# A nanobody at the strands and helix of a CRM domain

A tyrosine on one strand of the target sits where several parts of a nanobody meet it, with a proline resting on it and an arginine hydrogen-bonding to it. The target is a CRM domain-containing protein from Actinomycetota, and the sequence here may be just one domain of it. All structures are predicted, and every verdict on binding comes from assessing those models, with nothing measured.

Target sequence: MAKGKAFKLIPQPLPTRMRSSLYREIVTEFIQSGMQSALVADTERKPATLVQGLRKVLKAQGHTDIKVVQRHSDVYLVKE

Starting nanobody (VHH): QVQLAESGGGLVQPGGSLRLSCSASGGRVIFFKRGWYRQAPGKQRELVASIEMSPDPDTNYADSVKGRFTISRDNVEKRVYLEMNNLKPEDTAVYYCNAKGVKGDYWGQGTQVTVSS

Folding the sequences together gives this model.
Amino acid sequence: MAKGKAFKLIPQPLPTRMRSSLYREIVTEFIQSGMQSALVADTERKPATLVQGLRKVLKAQGHTDIKVVQRHSDVYLVKE
Amino acid sequence: QVQLAESGGGLVQPGGSLRLSCSASGGRVIFFKRGWYRQAPGKQRELVASIEMSPDPDTNYADSVKGRFTISRDNVEKRVYLEMNNLKPEDTAVYYCNAKGVKGDYWGQGTQVTVSS
């Protein structure tokens, strides 16, 4: 085995997948993409819920150059 | 993983019209561009039309289809259309929908469009 670890047991509980964790992933992926605009397509959540969650993460992380824009049922991340 | 599905292909006479539809299913996806490509036998796949995933989207068309084809989205998430009017024999090809995601490209299985007398 080239790597020395077969298992890593972490003495803290596994993180529960939370809405804020999902929104942080979306924001991170958008930022890393370098794109000016992208559609967040998620059939599991209402558009208003997506908007609120994404705005909360953007505010918490200080991303004032990124806006969440809703058009009908479509939710966009837009870099200004 | 995201799956794309085309529908609406078929056989039409020259001068006819078809509307292709592309649905996307499976999970959460972040797209920045959607499009239609086509491939005729023995030729390379070529862009037909694209649309940006933005509130005021720009569209782009191959010169050979400008004024005849229109790419659009409806208000239903994950759907993209290609309205094809005044079809010509040289439009005969397999048409593929495409989604450019932040993690890579997604492709449909293709739908045959045949324009023949």
């Amino acid at each position: 085995m080239a790597k020395g670890k077969a298992f890593k047991l972490i003495p803290q509980p596994l993180p529960t997948r939370m809405r804020s964790s999902l929104y942080r992933e979306i924001v991170t992926e958008f930022i890393q993409s370098g794109m000016q605009s992208a559609l967040v397509a998620d059939t599991e959540r209402k558009p208003a819920t997506l908007v609120q969650g994404l705005r909360k993460v953007l505010k918490a992380q200080g991303h004032t150059d990124i806006k969440v824009v809703q058009r009908h049922s479509d939710v966009y991340l837009v870099k200004e | 993983q995201v799956q794309l599905a085309e529908s609406g292909g078929g056989l039409v006479q020259p001068g006819g019209s078809l509307r292709l539809s592309c649905s996307a299913s499976g999970g959460r996806v972040i797209f920045f561009k959607r499009g239609w490509y086509r491939q005729a036998p023995g030729k390379q796949r070529e862009l037909v039309a694209s649309i940006e995933m933005s509130p005021d989207p720009d569209t782009n068309y191959a010169d050979s289809v400008k004024g005849r084809f229109t790419i659009s989205r409806d208000n239903v998430e994950k759907r993209v259309y290609l309205e094809m009017n005044n079809l010509k024999p040289e439009d005969t090809a397999v048409y593929y929908c495409n989604a450019k995601g932040v993690k890579g490209d997604y492709w449909g299985q293709g739908t045959q469009v045949t324009v023949s007398s």

Numbering is sequential along each chain and follows no antibody scheme. The tyrosine is the target's Y76. In the starting model, the binder's CDR1 runs along target L39 and A41, making backbone hydrogen bonds to both. CDR2 lies over the strands around Y76, and CDR3 meets the helix carrying target E29 and S33. Each design makes one substitution in the working design, the best so far, which is initially the starting nanobody.

## CDR3 at the helix and CDR2 on the strands

The first design carries V102->Y in CDR3, and the binder is predicted to bind the target less readily. The valine packs against target S33, whereas the tyrosine variant has no reliable modelled position. A large ring may be hard to fit where a compact side chain meets the helix.

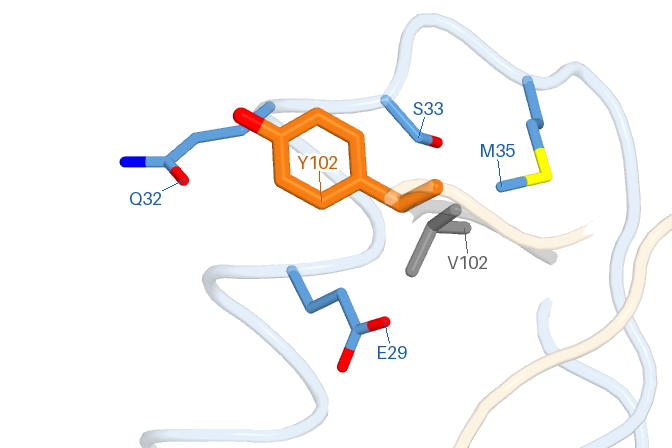
V102->Y beside target E29, Q32, S33 and M35, with the old side chain gray, the new one orange and the target's residues blue. The close-ups each come from a single predicted structure, whose polar contacts are dashed; the text goes by what most predictions agree on, which may be fewer bonds.

With M53->W in CDR2, the predicted hold on the target loosens sharply. The methionine packs on target A38 and L39, while its backbone hydrogen-bonds to S37 and A38. The model cannot place the tryptophan variant with confidence. Methionine is slender and flexible, so a rigid double ring could plausibly push this backbone away from its partners.

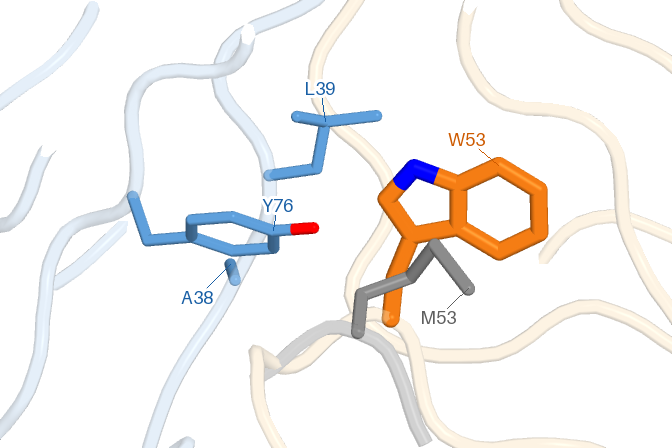
M53->W with target A38, L39 and Y76.

The P55->E variant, also in CDR2, is judged far worse than the working design in predicted binding. The proline nestles among target V69, R71, Y76 and V78, and no dependable arrangement emerges without it. Glutamate might seem a good partner for R71, but it brings a charge to a largely nonpolar patch and gives up proline's restraint on the loop.

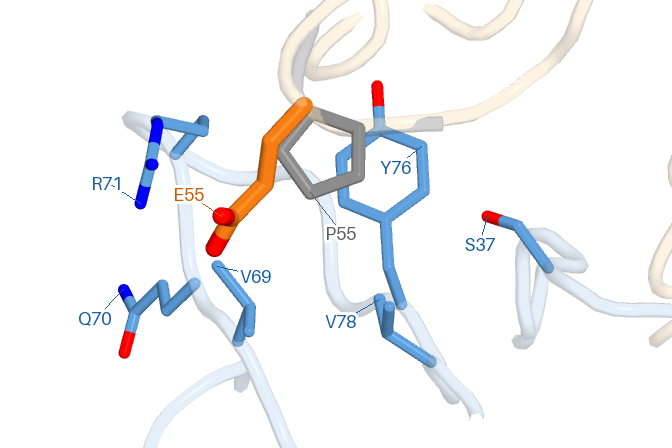
P55->E laid onto the earlier design's pose, with target S37, V69, Q70, R71, Y76 and V78.

Back in CDR3, V102->K is expected to make the binder engage much less readily. The valine's contact with target S33 gives way to an uncertain docking. Target E29 is nearby, but it already has a salt bridge with the binder's K103. Together with the tyrosine result, this suggests that a short side chain suits position 102.

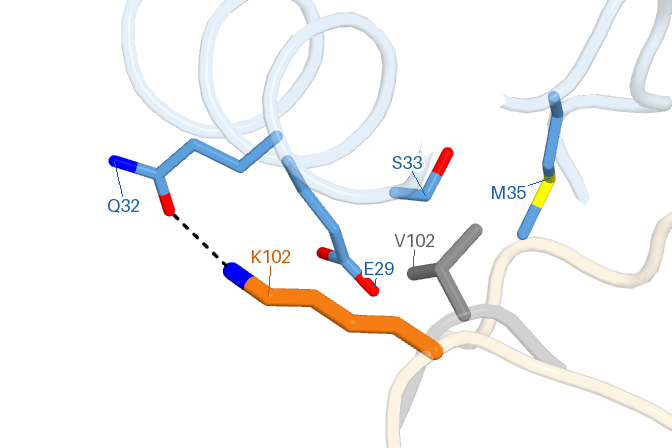
V102->K with target E29, Q32, S33 and M35.

With S54->D in CDR2, the modelled grip weakens greatly. The serine only grazes target S37 and Y76, yet the aspartate variant finds no convincing fit. So light a contact does not explain the loss, though a larger, charged group may be awkward between the binder's M53 and P55.

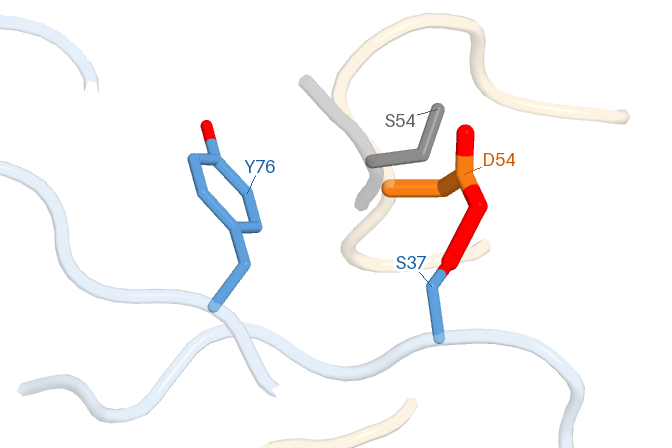
S54->D with target S37 and Y76.

P55->Q is computed to bind far worse than the working design. Proline's packing on target V69, R71, Y76 and V78 again has no trustworthy counterpart in the variant. Glutamine resembles glutamate but is neutral, so charge alone is unlikely to explain the earlier result.

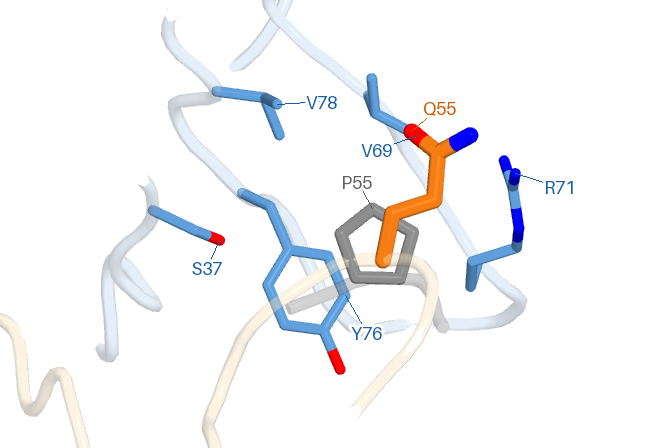
P55->Q laid onto the earlier design's pose, with target S37, V69, R71, Y76 and V78.

Given S54->L, the binder is predicted to bind much less readily. Leucine could in principle turn serine's glancing contact with target S37 and Y76 into nonpolar packing, but the complex cannot be modelled with assurance. Since a charged and a nonpolar replacement fare alike, limited room is a reasonable suspicion.

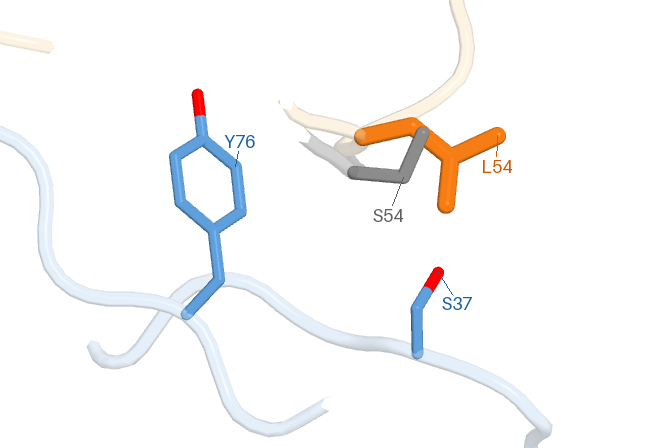
S54->L with target S37 and Y76.

With P55->S, the computed hold loosens markedly, and the binder's placement becomes uncertain. Serine is small, so crowding is an unlikely cause. It offers little nonpolar surface to target V69, Y76 and V78, and it leaves the backbone freer than proline does.

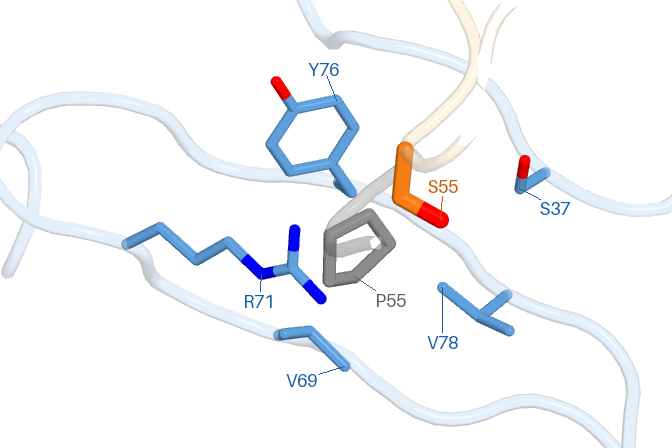
P55->S with target S37, V69, R71, Y76 and V78.

## CDR1 at target M35, and the CDR2 loop

The F32->I variant in CDR1 is judged worse in predicted binding. The phenylalanine packs on target M35, while the isoleucine variant has no well-defined docking. Both side chains are hydrophobic, which points to shape: methionine packs well against a flat aromatic face, and isoleucine has none.

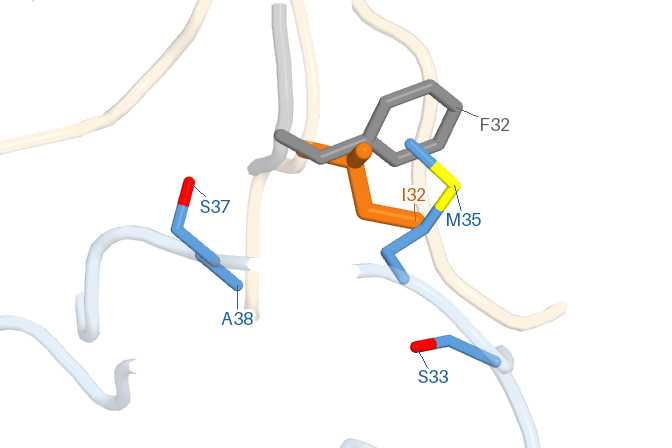
F32->I with target S33, M35, S37 and A38.

Carrying F32->Y, the binder is expected to bind about as before. Tyrosine preserves the packing on target M35 and also touches A38. This supports the idea that the ring matters, although the extra contact brings no clear gain. The working design keeps its phenylalanine.

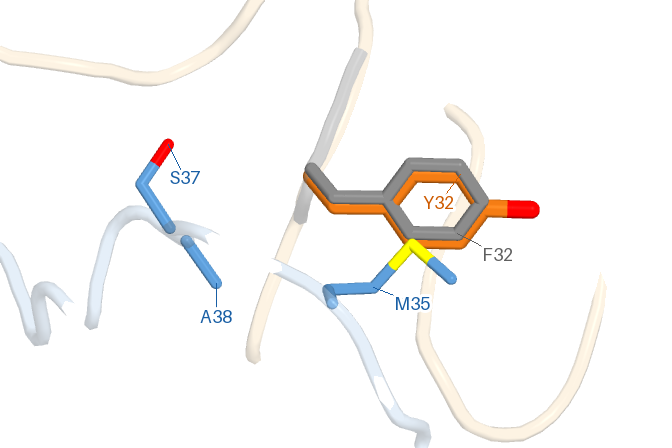
F32->Y with target M35, S37 and A38.

With D56->E in CDR2, the predicted hold is essentially unchanged. The aspartate only brushes target R71, and the longer glutamate makes no consistent contact with the target. This position seems peripheral, at least for a substitution that preserves charge, and the change is not kept.

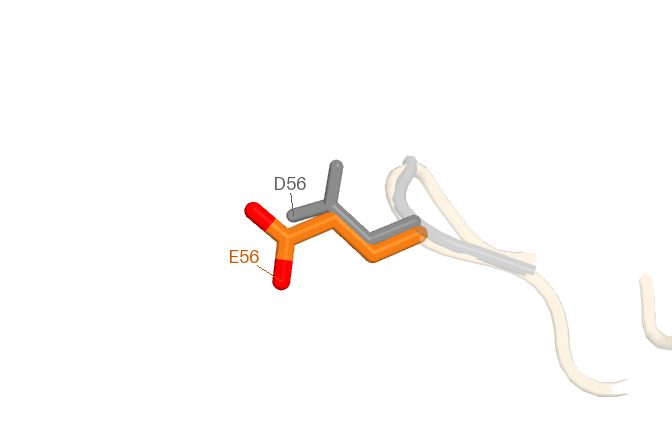
D56->E, with no target residue close enough to be drawn.

S54->N is judged far worse than the working design in modelled binding. Asparagine is neutral and can hydrogen-bond as serine does, yet the faint contact with target S37 and Y76 gives way to an unresolved fit. All three replacements here are larger than serine, so tight space or a particular loop shape may be what matters.

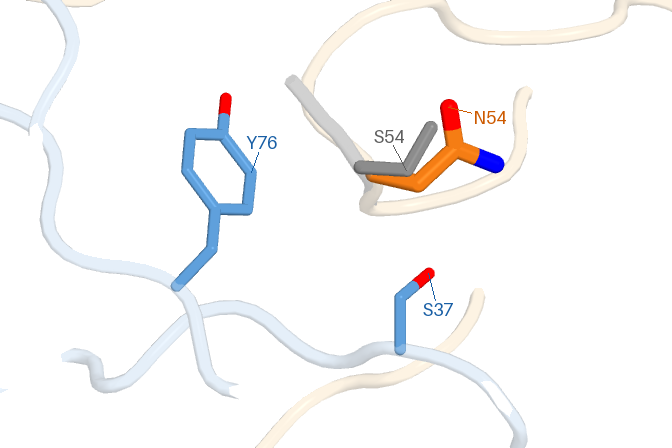
S54->N with target S37 and Y76.

With P55->W in place, the binder is predicted to bind less readily, though the drop is smaller than for the polar replacements. Tryptophan has ample nonpolar surface for target V69, Y76 and V78, but the model gives it no secure position. That surface may partly compensate for losing proline's compact, rigid shape.

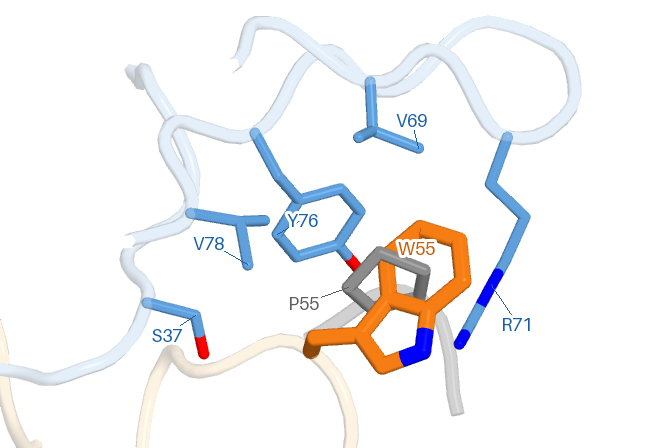
P55->W with target S37, V69, R71, Y76 and V78.

## CDR1 between helix and strand, and CDR2 at target Y76

With I30->L in CDR1, the predicted hold tightens. Isoleucine packs on target I26 and E29, both in the helix. Leucine retains E29 and, in place of I26, meets target F30, A38 and V40, while the binder's M53 stops packing on A38. Leucine branches one carbon farther from the backbone, which probably lets it reach into the hydrophobic groove between helix and strand. This variant becomes the working design.

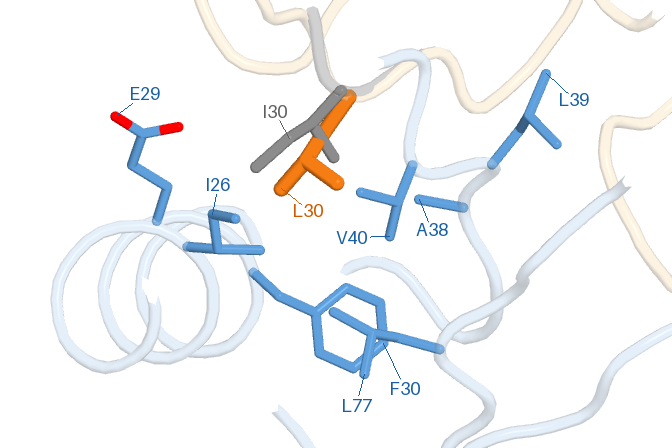
I30->L with target I26, E29, F30, A38, L39, V40 and L77.

P55->S, now made alongside L30, is computed to bind far worse than the new working design. As before, proline's contacts with target V69, R71, Y76 and V78 give way to a doubtful placement. The new packing in CDR1 apparently cannot make up for this change in CDR2.

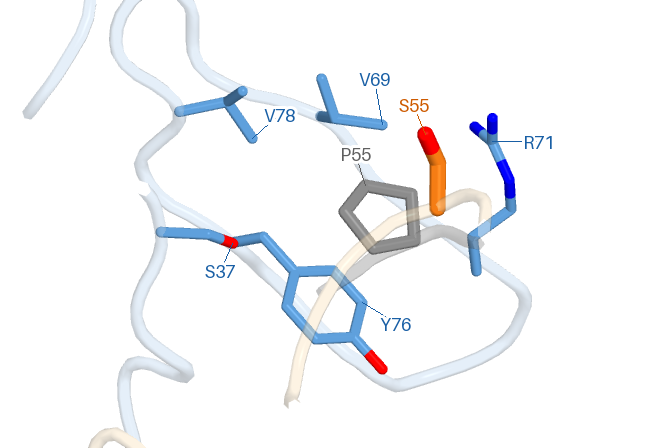
P55->S laid onto the earlier design's pose, with target S37, V69, R71, Y76 and V78.

Bearing F32->L, the binder is expected to bind much less readily. The ring's contact with target M35 is replaced by a complex the model cannot settle on. Both aliphatic replacements at position 32 lose ground while tyrosine holds level, which is consistent with a preference for an aromatic side chain.

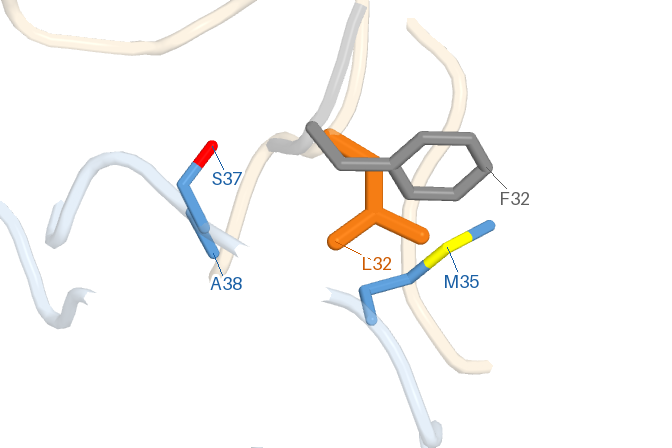
F32->L with target M35, S37 and A38.

## CDR1 along target L39 to T43

With G27->D, the modelled hold stays about the same. Glycine scarcely reaches target A41, whereas aspartate packs on D42 and T43 and hydrogen-bonds to T43, including its backbone. It also brings a negative charge close to target D42 and E44. Meanwhile, the binder's R28 gains a backbone hydrogen bond with target A41 but loses the salt bridge to E25 that it has in the working design. These gains and costs may cancel, and the glycine stays.

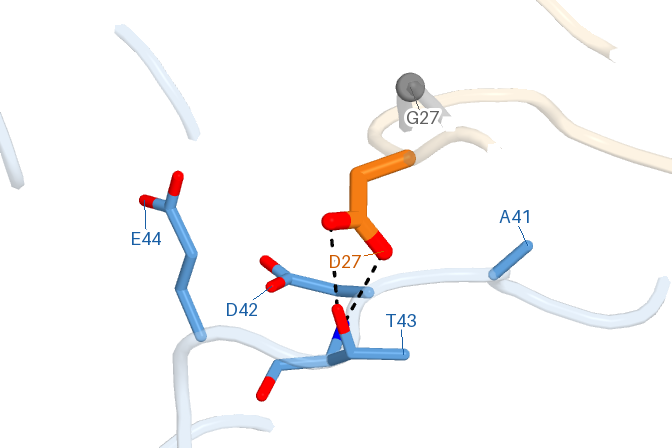
G27->D with target A41, D42, T43 and E44.

The F31->I variant is judged far better than the working design in predicted binding. Both residues make a backbone hydrogen bond with target L39, and isoleucine actually gives up the phenylalanine's packing on A41, so the contacts do not explain the gain. One possibility is that isoleucine, whose branching near the backbone favors an extended strand, steadies CDR1 against the target's strand. The substitution is kept.

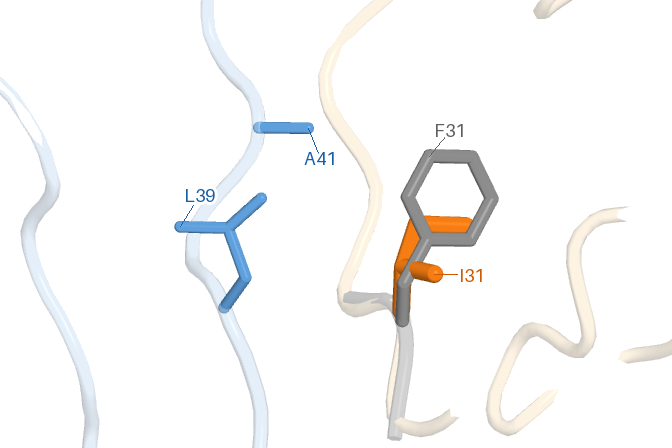
F31->I with target L39 and A41.

## The interface as a whole

The best design combines I30->L and F31->I. It is predicted to bind far better than the starting nanobody, and its interface is modelled with confidence.

Final nanobody: QVQLAESGGGLVQPGGSLRLSCSASGGRVLIFKRGWYRQAPGKQRELVASIEMSPDPDTNYADSVKGRFTISRDNVEKRVYLEMNNLKPEDTAVYYCNAKGVKGDYWGQGTQVTVSS

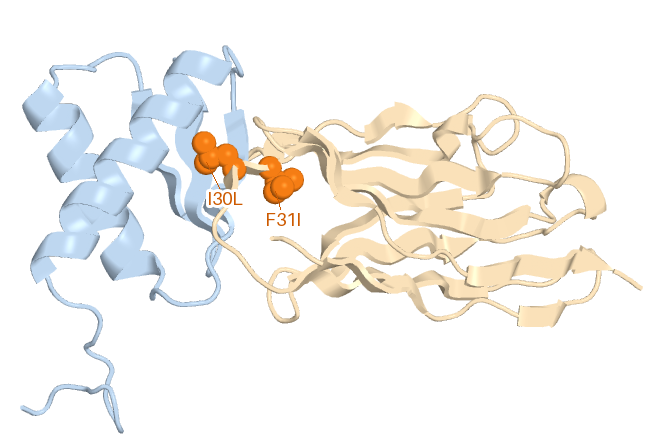
The whole final complex, with the target pale blue, the binder pale orange and the side chains that differ from the start shown as orange spheres.

The predictions favor a CDR1 that pairs with the target's strand, through backbone hydrogen bonds from binder V29 to target A41 and from binder I31 to target L39. Isoleucine is preferred to phenylalanine at position 31. Position 30 suits leucine, which in the final model packs on target I26, E29, F30, A38 and V40. Position 32 calls for an aromatic ring against target M35.

In CDR2, the models favor flexible M53 against target L39, small S54, and P55 on the patch around target Y76. In CDR3, they favor compact V102 beside target S33. Salt bridges surround this packing, joining binder R28 to target E25, binder K103 to target E29, and binder R73 and K78 to target D74, although no substitution tests these binder residues directly.

The predictions argue against extra bulk at binder positions 53, 54 and 102, against replacing P55, especially with a polar residue, and against aliphatic side chains at 32. The acidic substitutions at 27 and 56 bring no clear benefit. Above all, the models favor well-shaped nonpolar side chains along the paired strand and in the groove beside it.